Student: The target is an RNA-binding S4 domain-containing protein from Actinomycetes: MTAPAEADSAPVRIDVWVWAVRLVKTRTLAGEACKAGHVKLNGQAVKPSQTVVPGDRVRVWVEHREHDVEVVRTIRKRVGAAVAATCYIDHSPPPPPKEILLSMPRRDRGTGRPTKKERREIDRLQGRR

The starting nanobody is: EVQLVESGGGVVQPGGSLRLSCAASGSISSNYHMAWYRQAPGKQRELVALITASGGIISADSVKGRFTISRVNAKDTVYLQMNSLRPEDTALYYCYMKDLPRSGQKDYWGQGTLVTVSS

Folding the sequences together gives this model.
Amino acid sequence: MTAPAEADSAPVRIDVWVWAVRLVKTRTLAGEACKAGHVKLNGQAVKPSQTVVPGDRVRVWVEHREHDVEVVRTIRKRVGAAVAATCYIDHSPPPPPKEILLSMPRRDRGTGRPTKKERREIDRLQGRR
Amino acid sequence: EVQLVESGGGVVQPGGSLRLSCAASGSISSNYHMAWYRQAPGKQRELVALITASGGIISADSVKGRFTISRVNAKDTVYLQMNSLRPEDTALYYCYMKDLPRSGQKDYWGQGTLVTVSS
Repeated sequence: MTAPAEADSAPVRIDVWVWAVRLVKTRTLAGEACKAGHVKLNGQAVKPSQTVVPGDRVRVWVEHREHDVEVVRTIRKRVGAAVAATCYIDHSPPPPPKEILLSMPRRDRGTGRPTKKERREIDRLQGRR
Repeated sequence: EVQLVESGGGVVQPGGSLRLSCAASGSISSNYHMAWYRQAPGKQRELVALITASGGIISADSVKGRFTISRVNAKDTVYLQMNSLRPEDTALYYCYMKDLPRSGQKDYWGQGTLVTVSS
């Protein structure tokens, strides 16, 4: 079974797809990003094996940049940059000094969150997220 | 858990029409994509048409202008109206749903309904 005709729309594993469309540099890094919670599918962290279809929304945090894309074509082989760009609609935020300041204060605190006691105040802030 | 039941497949001459139906039942969230995929012998499964949770429609180029996907909200049912059928449309047509609850996305597939377009 050759890739060309089948690559456009069949469901594809999300770790394969983010690599194939050049959002992540290698298959290994794509799998690691999924496991680390740095890849979201329709707003939820996912296992690398979760599939994507056209219309799905994918967010990838990699190299200090957030990519936020809508799936158009579900290719499974890595393509050149021009072709990759046709495979999704780009909704990524602009490169943001401000996004760093406001949105993600706790992401890298080693996931060791404060317990739930005083965290009600944090929930109020994050409730608007 | 969701069950998908397709119907409407059959044998038709080129140029003819068929209408496929797929009813979803079970624990369905209020937010889901529904789609038709097809698979011809020896080929990979390909998208025919998809209707997103928000109502957006995506169709394969090979079927645009000939096939129309639609949904009846009250019945959790998706339809595929297939007009101007060609022999290359012969395939097993699968209903697909991606359920998008607030936690835990799931893919569901029907068993498929056969469409044969033969001269």

Tutor: All structures and effects on binding discussed here are computed predictions, not laboratory measurements.

Student: Numbering each chain sequentially, what does L50N in the binder's CDR2 do?

Tutor: Predicted binding is weaker. Leucine rests against target V53, whereas asparagine only grazes target P54. Binder T52 gains a contact with target G55, but a small polar side chain seems a poor partner for this nonpolar patch. The starting design remains our template, the best design so far.

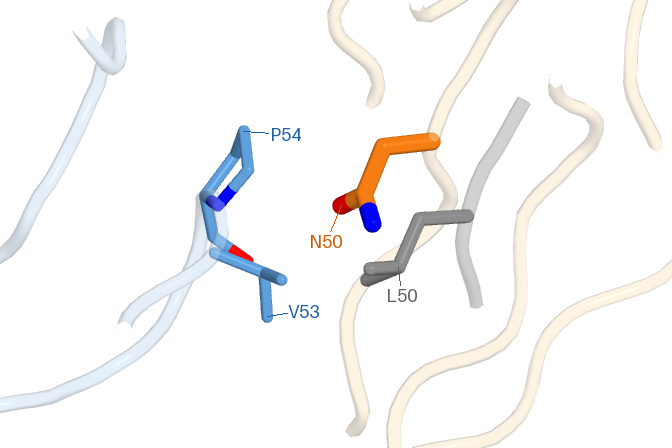
L50N is shown near target V53 and P54, with the old side chain gray, the new one orange and target residues blue. Dashes in these pictures mark polar contacts in a single prediction; a bond that most other predictions lack is treated as absent in the text.

Student: What about I58F+D107E?

Tutor: The pair is expected to help, and this variant becomes the template. In CDR2, isoleucine touches only target P54, while the broader phenylalanine ring covers target P54, G55 and V72. Binder L50 now reaches that proline too. In CDR3, either acid at 107 hydrogen-bonds to target T51. The wider packing is a plausible cause, but this variant cannot separate the two changes.

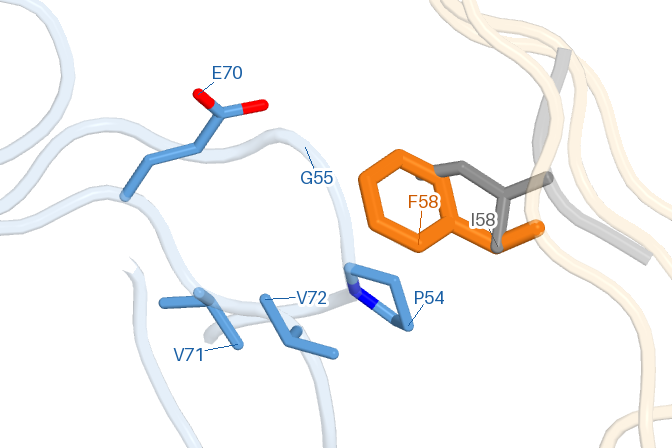
I58F is shown with target P54, G55, E70, V71 and V72.

Student: How does L50F fare?

Tutor: The predicted effect is strongly negative, so leucine stays. It sits against target V53 and P54, whereas the phenylalanine variant cannot be placed reliably on the target. The rigid ring may be too bulky for the space.

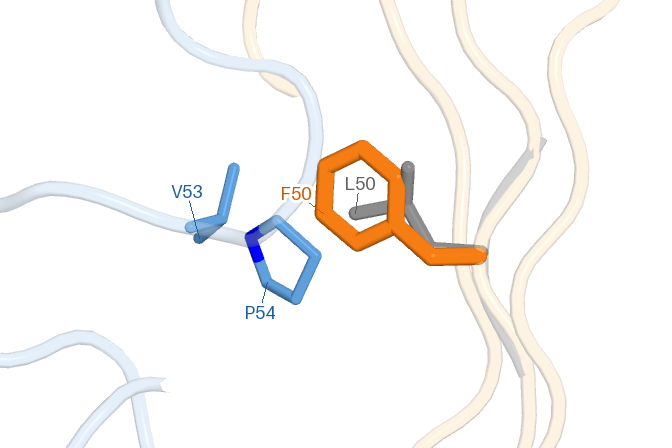
L50F is overlaid on the earlier design's pose beside target V53 and P54.

Student: And E107K?

Tutor: It is expected to hurt a great deal, and the template keeps glutamate. That acid hydrogen-bonds to target T51, but with lysine no dependable binding arrangement emerges. Lysine reverses the charge and its side chain cannot accept a hydrogen bond, either of which could matter.

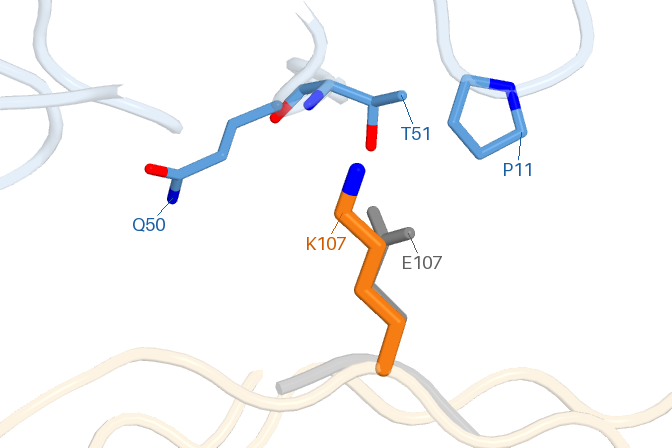
E107K is laid onto the earlier design's pose near target P11, Q50 and T51.

Student: What happens with G56R in CDR2?

Tutor: Predicted binding is stronger, and the change joins the template. Glycine has no consistent target contact, while arginine's long, positive side chain forms a salt bridge with target E70. The framework engages further too: binder R45 and L47 make backbone-to-backbone hydrogen bonds with target A10 and D8, respectively, and L47 leans on that aspartate. The charge pair probably helps anchor the nanobody.

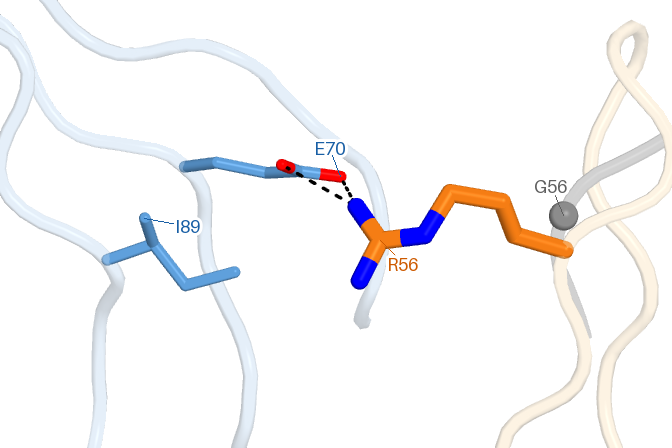
G56R appears alongside target E70 and I89.

Student: What does Y96F do in CDR3?

Tutor: It makes predicted binding much weaker, so tyrosine is retained. Binder Y96 lies against target P11 and V53, and the variant has no trustworthy placement. Only the hydroxyl is removed, which suggests that it matters, although these packing contacts do not explain why.

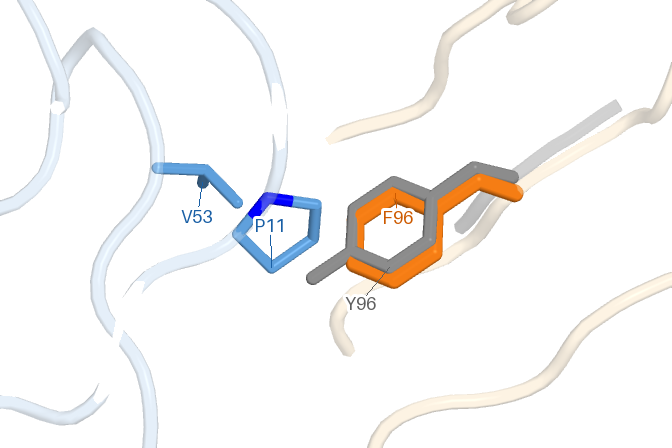
Y96F is shown with target P11 and V53.

Student: How about L50W?

Tutor: This change is expected to hurt badly and is not kept. Leucine's fit against target V53 and P54 gives way to an uncertain complex. As with phenylalanine, a large aromatic ring probably crowds the site.

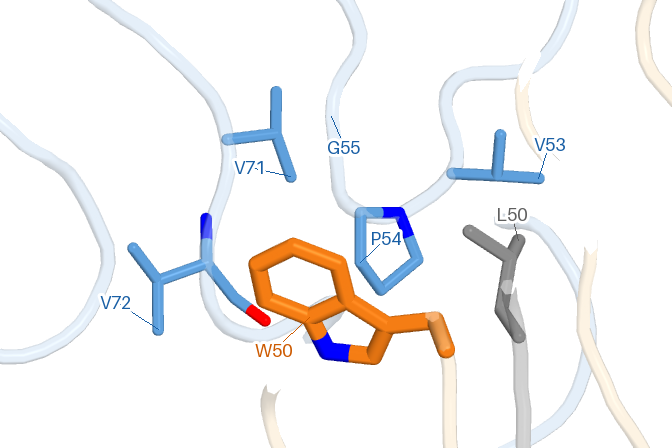
L50W is drawn with target V53, P54, G55, V71 and V72.

Student: What comes of E107D, which restores the starting residue?

Tutor: The predicted effect is positive, and aspartate returns to the template. Both acids hydrogen-bond to target T51, so the contacts do not account for the difference; perhaps the shorter chain holds that bond with less freedom to move. The result also suggests that I58F supplies the benefit in the earlier pair.

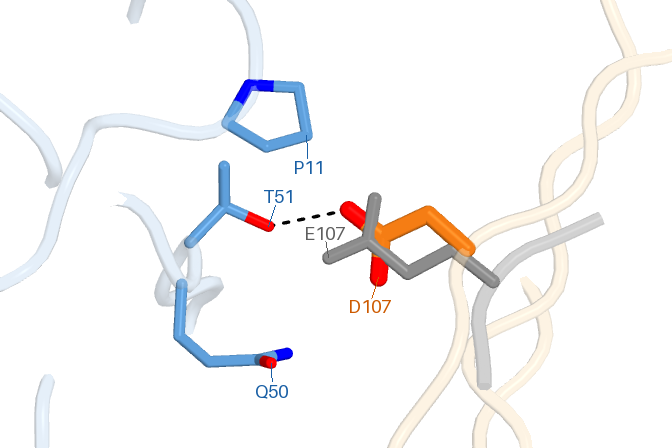
E107D appears near target P11, Q50 and T51.

Student: And H33Y+Y96M?

Tutor: Predicted binding is far weaker, and neither change is kept. In the template, H33 in CDR1 hydrogen-bonds to target D56, and binder Y96 touches target P11 and V53. The variant has no reliable docked arrangement. A larger ring at 33 might disrupt the bond, and methionine lacks tyrosine's flat face, but the blame cannot be divided.

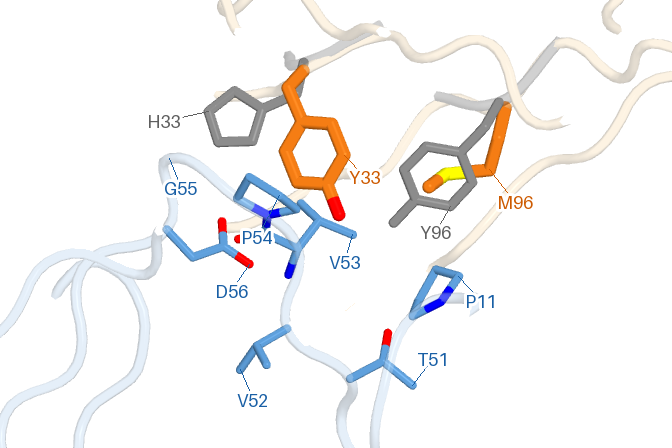
H33Y+Y96M is overlaid on the earlier design's pose, with target residues including P11, V53 and D56.

Student: What is the effect of R56Y?

Tutor: It is expected to hurt, so arginine stays. The salt bridge to target E70 disappears, and tyrosine finds no lasting contact in its place. Since glycine also does less well, the advantage seems to lie in a positive charge with reach, not in bulk alone.

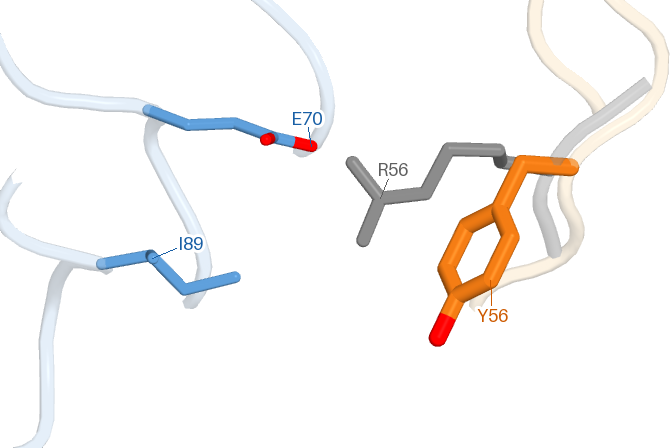
R56Y is shown beside target E70 and I89.

Student: How does Y96R turn out?

Tutor: The predicted effect is large and negative, leaving the template as it is. Tyrosine lies on target P11 and V53, but with arginine the nanobody's position is unresolved. A flexible, charged side chain probably suits that nonpolar surface poorly, though the phenylalanine result suggests the requirement is more specific than being nonpolar.

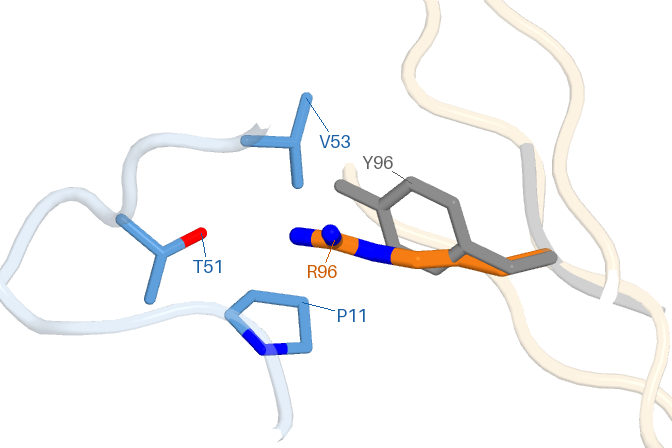
Y96R is laid onto the earlier design's pose near target P11, T51 and V53.

Student: What about L50M?

Tutor: Predicted binding is weaker, and the template keeps leucine. Methionine still touches target V53 but misses target P54. Binder L47 also loses its backbone bond and packing with target D8, and binder K98 its packing against target D56. Methionine is nonpolar and similar in size, so leucine's branched shape may be what fits.

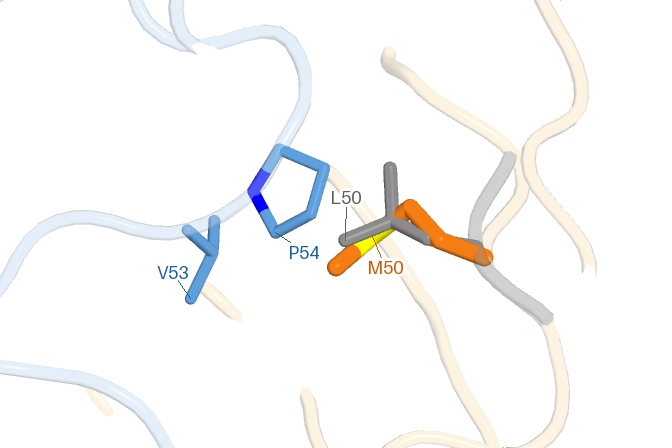
L50M is drawn with target V53 and P54.

Student: What does F58E+D107E do?

Tutor: Together they are expected to hurt severely, and both are dropped. Glutamate at 58 touches target P54 but loses the ring's contacts with target G55 and V72, while position 107 keeps its bond to target T51. Binder Q105 stops packing against target Q44. New contacts from binder H33 and T52 to target G55, and from binder L100 to target N42, do not compensate. D107E alone is already predicted to be unfavorable, and swapping the ring for a charge probably deepens the loss.

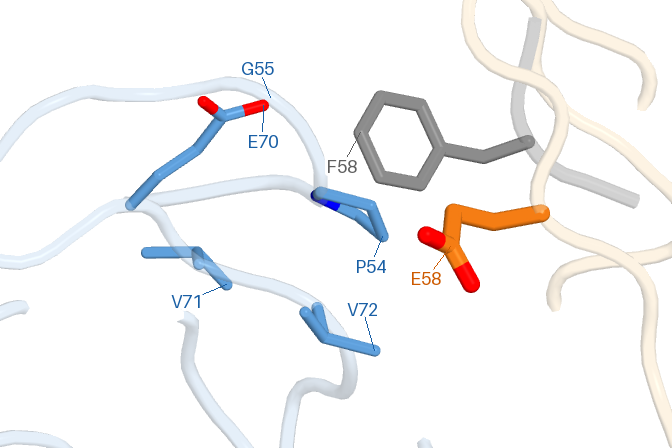
F58E is shown among target P54, G55, E70, V71 and V72.

Student: And F58L?

Tutor: Predicted binding is much weaker, so phenylalanine stays. Leucine reaches target P54 but not G55 or V72. Binder Y37, L47 and Y96 also lose packing against target A10, D8 and P11, respectively, though binder L100 gains a contact with target N42. Nonpolar character alone appears insufficient; the ring's breadth may help seat the whole nanobody.

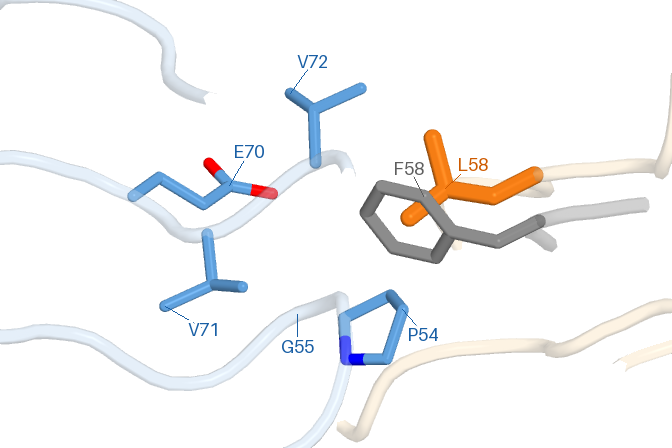
F58L appears with target P54, G55, E70, V71 and V72.

Student: What happens with P101V+D107E in CDR3?

Tutor: Predicted binding is about the same, and the template stands. Valine preserves proline's backbone hydrogen bond to target Q44, and glutamate preserves the bond to target T51. The loop's other backbone bonds shift: binder R102 and G104 let go of target Q44, binder L100 bonds to it instead, and G104 turns to target Q50. Since D107E alone is expected to hurt, P101V may offset it, but there is no variant with valine alone.

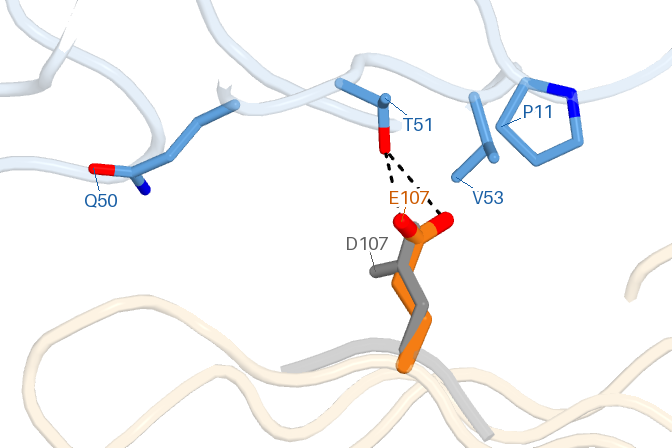
D107E is shown near target P11, Q50, T51 and V53.

Student: Which design is best overall?

Tutor: It is the one carrying G56R+I58F, with predicted binding far stronger than at the start and a confidently modelled interface. Its sequence is: EVQLVESGGGVVQPGGSLRLSCAASGSISSNYHMAWYRQAPGKQRELVALITASGRIFSADSVKGRFTISRVNAKDTVYLQMNSLRPEDTALYYCYMKDLPRSGQKDYWGQGTLVTVSS

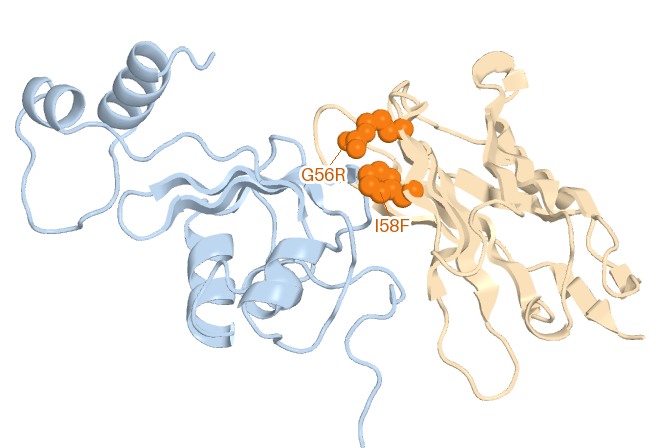
The whole final complex is shown with the target pale blue, the binder pale orange and the side chains changed by G56R+I58F as orange spheres.

Student: So what does this target want from a binder?

Tutor: The predictions favor closely fitted packing over target P11, V53, P54, G55 and V72. In the binder, that means leucine at 50, a broad phenylalanine ring at 58 and tyrosine, hydroxyl included, at 96, supported by framework Y37, L47 and W109.

Around that patch, they favor matched polar partners: arginine at binder 56 for target E70, and a short acid at binder 107 for target T51. In the modelled complex, binder H33 and K98 also hold target D56, while binder Q105 and the CDR3 backbone engage target L41, N42 and Q44, although no variant isolates those contributions.

The predictions argue against asparagine, methionine or aromatic rings at binder 50, smaller side chains at 58, replacing tyrosine at 96, losing the positive charge at 56, and lengthening the acid or reversing its charge at 107.